The target was an HPt domain-containing protein from Thiothrix.

Target sequence: MSQITASLDTLVARFGVEETIQLLEYSQPFVRQWEQQLRDALLSGDWESAAHCAHKAISSVRLYGSPRLEALLYQVRDGDNITVIQHDLFEEFTTVNNMIAAWVAEHKDAA

Starting nanobody (VHH), numbered sequentially along the chain: QVQLVESGGGLVQAGGTLKLSCAASGSTSGFILMAWYRQAPGKQRELVASITRNDSTRYADSVKGRFTISKDNAENTLYLRMNSLKPEDTAVYYCKAIEWARGDLEEYWGQGTQVTVSS

In silico complex, binder last:
Amino acid sequence: MSQITASLDTLVARFGVEETIQLLEYSQPFVRQWEQQLRDALLSGDWESAAHCAHKAISSVRLYGSPRLEALLYQVRDGDNITVIQHDLFEEFTTVNNMIAAWVAEHKDAA
Amino acid sequence: QVQLVESGGGLVQAGGTLKLSCAASGSTSGFILMAWYRQAPGKQRELVASITRNDSTRYADSVKGRFTISKDNAENTLYLRMNSLKPEDTAVYYCKAIEWARGDLEEYWGQGTQVTVSS
Repeated sequence: MSQITASLDTLVARFGVEETIQLLEYSQPFVRQWEQQLRDALLSGDWESAAHCAHKAISSVRLYGSPRLEALLYQVRDGDNITVIQHDLFEEFTTVNNMIAAWVAEHKDAA
Repeated sequence: QVQLVESGGGLVQAGGTLKLSCAASGSTSGFILMAWYRQAPGKQRELVASITRNDSTRYADSVKGRFTISKDNAENTLYLRMNSLKPEDTAVYYCKAIEWARGDLEEYWGQGTQVTVSS
């Protein structure tokens, strides 16, 4: 069982399936917006904007339950190893976004 | 301190209409989800309808087409308009709100308002 799956089970235990779906759906566009802004800032070398975007993304990403994504975002926020971690960062965003979207789609249809 | 206060409950005949209100105060970051729940005697509390800050709504199957959840953007007030009421809708109705606080989701509940639908 992945850490993301375990985190989703915890949310369902706290709020039920329907509210968990709504909370995730509410968060998805903000996560995607901050991810895109983060990508743009890193590509242009705007480290201050990158740190700001990483900081904003962290709280919504905690809802998704990926400690790896959180750790990568903390490094960007703190200005640590940014050049080295960029590939891993966006690879992890892709993985996590896909898992959350799949979970939401599956559970909306079962409701 | 977050406070949720329900009003608008009462006695109504089957087929009637009621509008519930939930006045909310004390949010620090803004509520991201608000909802109505109900609890009939001897039953578990159940979700009736919910609405997110960006106006996405969900309804229990038993109330779809009859109930409408809404909120006032300026007033921190949640509403439930209940049409075509049935005796099965008799319950205490509770307001719920969720916000981000201190790095976690926090949920808050009102004290409830009684809705009684007579046949």

All structures and outcomes here were computed, with each design judged by its predicted interface and none by experiment.

## Round 1

The first swaps were I32→F/R58→Q. The binder's I32, in CDR1, lay against target L23 and Y26. R58, in CDR2, formed salt bridges with target E18 and E25, touched Q22 and sat near the like-charged K108. The variant ranked far worse and was dropped. The model could not place it reliably. Phenylalanine may have crowded the target helix, or glutamine may have cost needed charge pairing, but the effects were not separated.

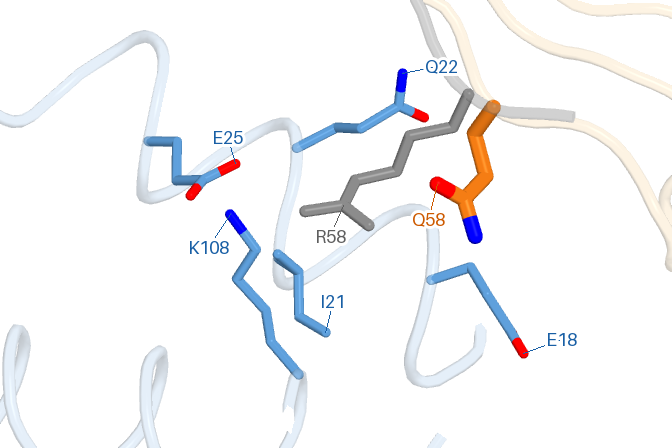
R58→Q near target E18, I21, Q22, E25 and K108, with the old side chain gray, the new one orange and target residues blue. These views use one predicted model apiece and draw its polar contacts as dashes; the text follows the consensus of the predictions, so the two can differ.

## Round 2

S56→D/E107→P replaced a CDR2 serine that made a backbone hydrogen bond with target Q22 and a CDR3 glutamate that rested on target F15. Predicted affinity rose, and this variant became the parent sequence.

Both contacts survived, although D56 now lay near the like-charged target E25. The binder's R58 lost its salt bridge to target E18, I98 left target L23, and W100 left target L63. Proline may suit an aromatic neighbor better than glutamate does, but neither swap was isolated, and the contacts did not explain the gain.

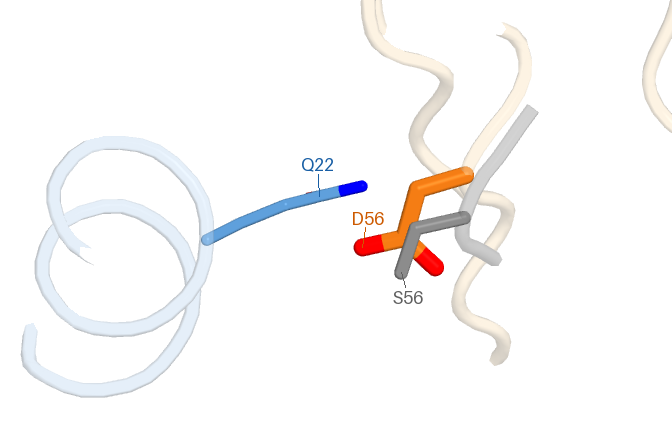
S56→D beside target Q22.

## Round 3

T52→L/N54→D altered CDR2, where T52 touched target Q22 and N54 touched target Y26. The pair came out far behind in the prediction and was discarded.

The new side chains kept those partners, while the binder's W100 reached target S60 and L105 reached target L63. However, D56 lost its backbone hydrogen bond to target Q22. The larger leucine may have nudged the loop, though this round could not exclude an effect of the added charge.

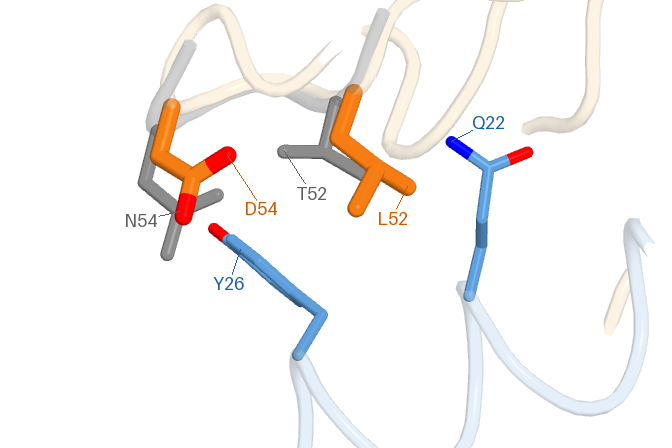
T52→L/N54→D with target Q22 and Y26.

## Round 4

D56→Y put an aromatic ring at the CDR2 position that hydrogen-bonded through the backbone to target Q22 and lay close to target E25. Computed binding went down sharply, so D56 stayed. No dependable complex emerged, even though a charge repulsion had been removed. Since serine and aspartate both fitted here, the loop probably needed a small polar residue.

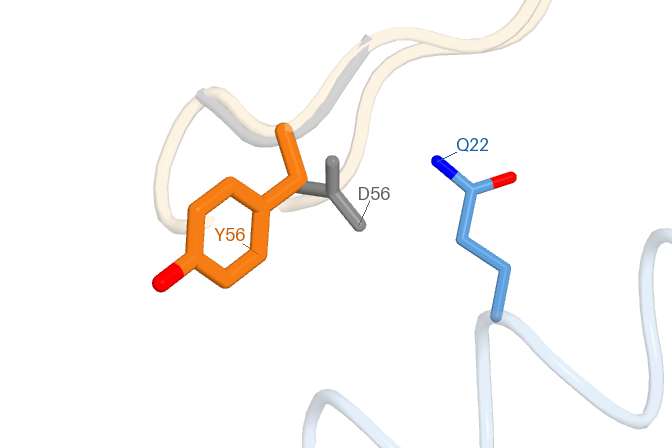
D56→Y near target Q22, with the variant laid onto the parent's pose.

## Round 5

In S50→N/I98→D, the CDR2 serine had hydrogen-bonded to target Q22, and the CDR3 isoleucine had leaned on target F15. This variant ranked far worse and was not kept. Its position on the target was uncertain. Aspartate would put a charge against a hydrophobic ring and near target E19, while asparagine might be too long to preserve the hydrogen bond. Either could have been responsible.

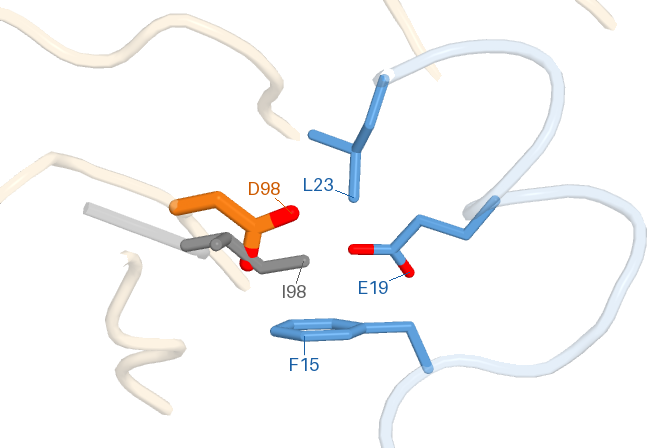
I98→D among target F15, E19 and L23.

## Round 6

R53→V shortened a CDR2 side chain that lay along target Y26. Predicted affinity fell, and the arginine was retained. Valine still touched the ring, but a short branched side chain probably covered it less well and could not offer arginine's polar or cation–π interactions.

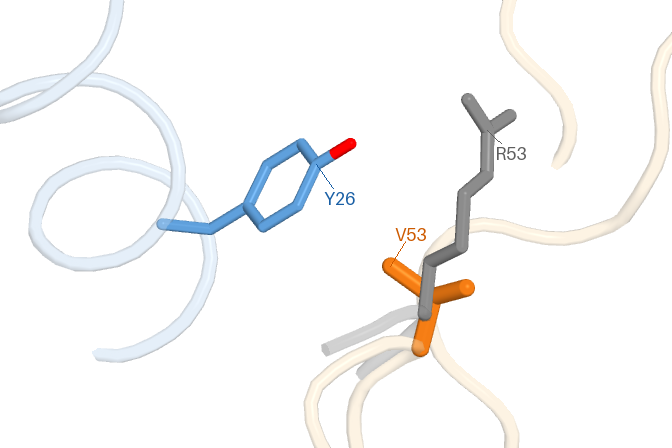
R53→V next to target Y26.

## Round 7

G103→L added a side chain to a CDR3 position that only grazed target R62. The prediction put it far behind the parent sequence, which remained in place. The model found no convincing binding mode. Glycine may have allowed a backbone turn, or a close approach to the target, that leucine could not accommodate.

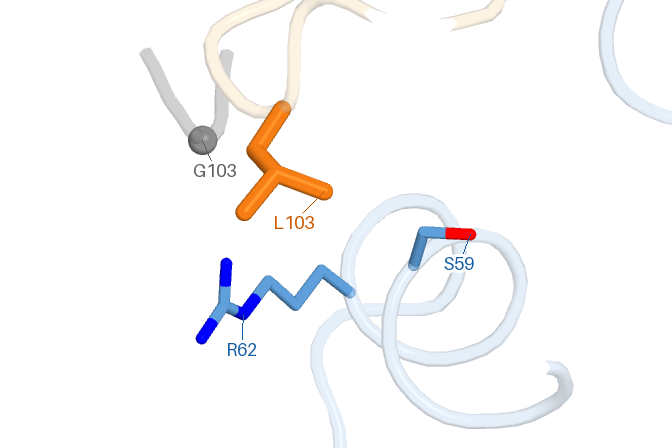
G103→L near target S59 and R62.

## Round 8

T57→S removed a methyl group from a CDR2 residue in marginal contact with target Q22. Computed binding went up, and the variant became the parent sequence. S57 made no consistent contact with the target, while the binder's W100 regained target L63. The benefit was presumably indirect, perhaps a small change in how the binder sat.

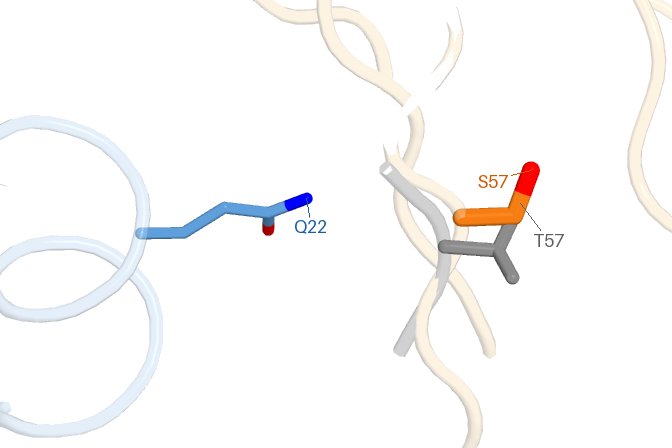
T57→S near target Q22.

## Round 9

L33→R/I98→A replaced the CDR1 leucine that met target Q22 and L23 and the CDR3 isoleucine that met target F15. The result ranked far worse and was set aside. It could not be docked with any certainty. A bulky charge at 33 and a cavity at 98 could each have disrupted the hydrophobic center of the interface.

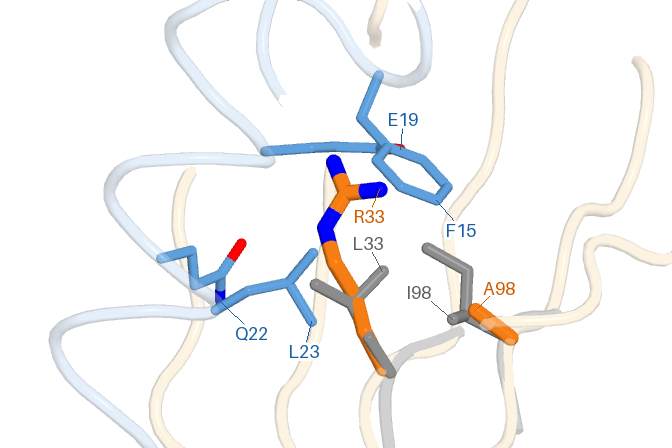
L33→R/I98→A with target F15, E19, Q22 and L23, the variant laid onto the parent's pose.

## Round 10

L33→V/P107→Y changed the leucine against target Q22 and L23 together with the proline against target F15. Predicted affinity fell steeply, and neither swap was carried forward.

The binder moved to a different pose, with V33 against target W47 and Y107 touching and hydrogen-bonding to target E48. These contacts probably reflected loss of the original fit, whether because valine was too short or tyrosine too large.

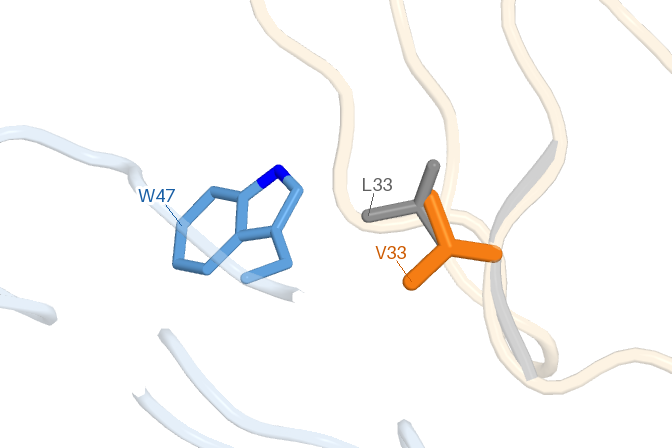
L33→V and target W47, with the parent and variant binders superposed.

## Round 11

N54→D was tested alone, at the CDR2 position touching target Y26. Computed binding was essentially unchanged, and the parent sequence kept N54. The similarly shaped aspartate held the same contact. This pointed to T52→L as the likelier cause of the loss in round 3, although the parent had since acquired S57.

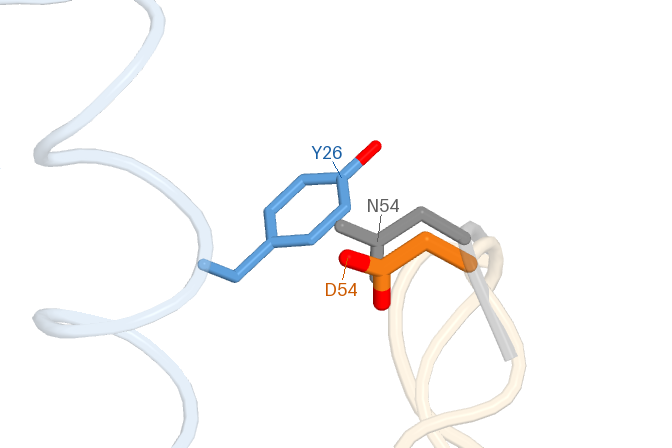
N54→D beside target Y26.

## Round 12

L33→E introduced an acid where the binder's leucine rested against target Q22 and L23. It came out far behind in the prediction and was rejected. The model settled on no reliable arrangement. A carboxylate would be poorly placed between the hydrophobic target L23 and the acidic target E19. With rounds 9 and 10, this suggested that the site favored leucine's size and nonpolar character.

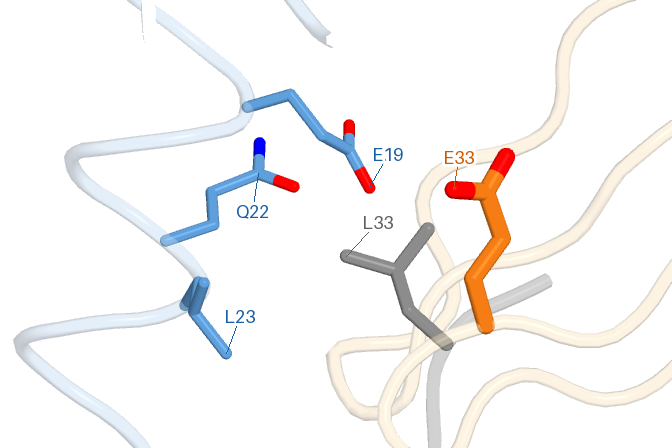
L33→E among target E19, Q22 and L23.

## Round 13

W100→V/G103→V changed CDR3, where the tryptophan contacted target L63 and the glycine brushed target R62. The variant ranked far worse, leaving the parent sequence in place. No trustworthy complex was predicted. Losing the tryptophan may have mattered, but round 7 had shown that replacing G103 alone could produce a comparable drop.

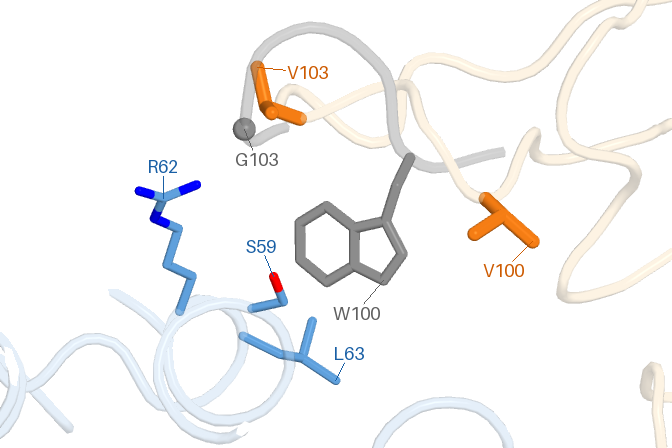
W100→V/G103→V with target S59, R62 and L63, the variant laid onto the parent's pose.

## Round 14

T52→W enlarged a CDR2 residue that by then touched both target Q22 and Y26. Computed binding went down by a wide margin, and the swap was dropped. The binder's placement became uncertain. As suspected for leucine in round 3, there was probably too little room against the target helix for a large side chain.

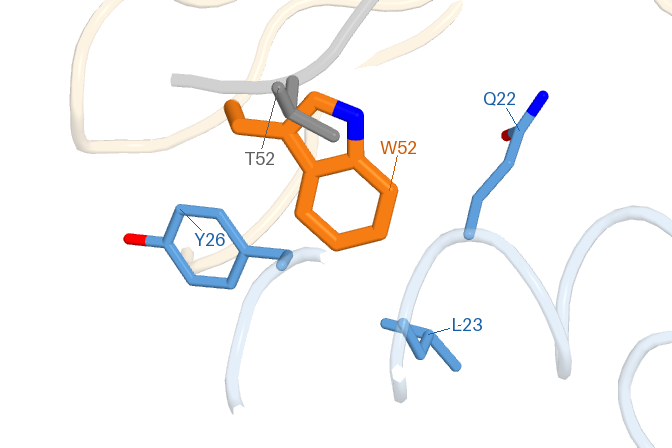
T52→W near target Q22, L23 and Y26.

## Round 15

I51→A/P107→V replaced a CDR2 isoleucine that scarcely reached target Q22 and the proline on target F15. The pair ranked worse and was not adopted.

Both positions kept their contacts, and the binder's R53 gained a hydrogen bond to target Y26, so the contacts did not account for the decline. Alanine may have weakened the support beneath CDR2, or valine may have loosened CDR3.

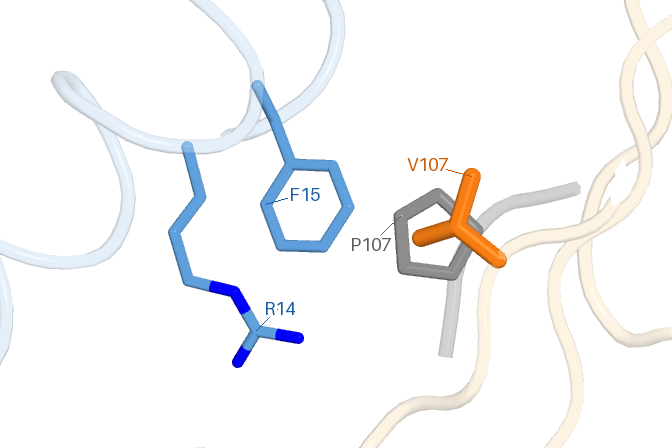
P107→V with target R14 and F15.

## Round 16

T52→A/W100→S shrank the threonine against target Q22 and Y26 and the tryptophan against target L63. The variant came out ahead in the prediction, and both swaps were kept.

A52 still touched target Q22, whereas S100 had no stable target partner. The binder's R102 gained a backbone hydrogen bond to target R62, while L33 lost target L23 and D104 lost its salt bridge to target R14. Less bulk may have let the loops settle differently, but neither swap could be credited alone. The tryptophan was dispensable in this combination, which made G103→V the likelier problem in round 13.

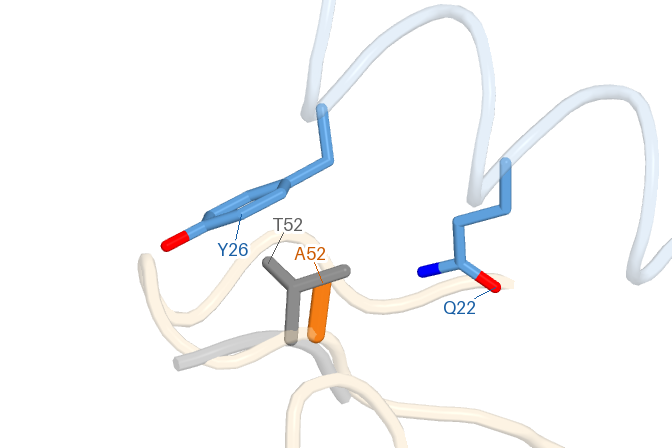
T52→A with target Q22 and Y26.

## The final design

The best design overall was that of round 16, carrying T52→A/S56→D/T57→S/W100→S/E107→P. It ranked far better than the starting nanobody, and its interface was predicted with confidence.

Final sequence: QVQLVESGGGLVQAGGTLKLSCAASGSTSGFILMAWYRQAPGKQRELVASIARNDDSRYADSVKGRFTISKDNAENTLYLRMNSLKPEDTAVYYCKAIESARGDLEPYWGQGTQVTVSS

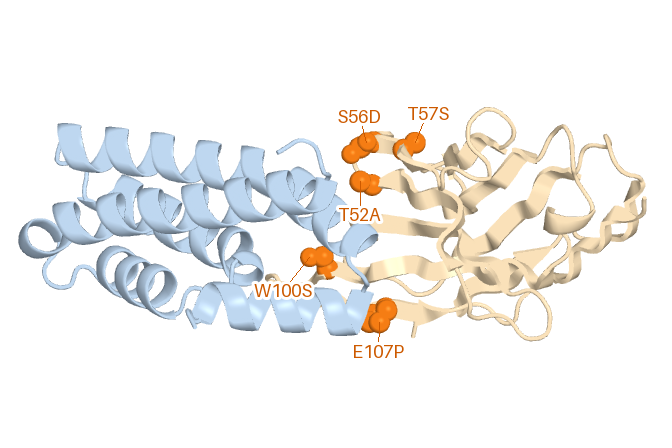
The whole final complex, with the target pale blue, the binder pale orange and side chains that differ from the start as orange spheres.

## What the predictions favored

The predictions favored nonpolar cover for the exposed hydrophobic side chains of the target's helices. The binder's I98, L105 and P107 surrounded target F15, and I32 lay on target L23 and Y26. L33 sat against target E19 and Q22, and every variant that replaced it ranked far worse. At target Y26, the long R53 was preferred to valine, while position 54 accepted asparagine or aspartate.

Polar partners completed the modelled interface, though most were never tested singly. The binder's Y37 hydrogen-bonded to target E19, and K96 and R58 formed salt bridges with target E19 and E25, respectively. Backbone hydrogen bonds linked L105 to target R14 and R102 to target R62. Around target Q22, the predictions favored small binder residues: a hydrogen-bonding serine at 50, alanine or threonine at 52, aspartate or serine at 56, and serine at 57.

The predictions argued against bulk at binder positions 52 and 56, replacement of G103, and charge at 33. Polar or very small residues at 98 also looked unfavorable, though only in paired swaps. Extra contacts were no guarantee of higher predicted affinity, and the best design gave up several that the starting nanobody had made.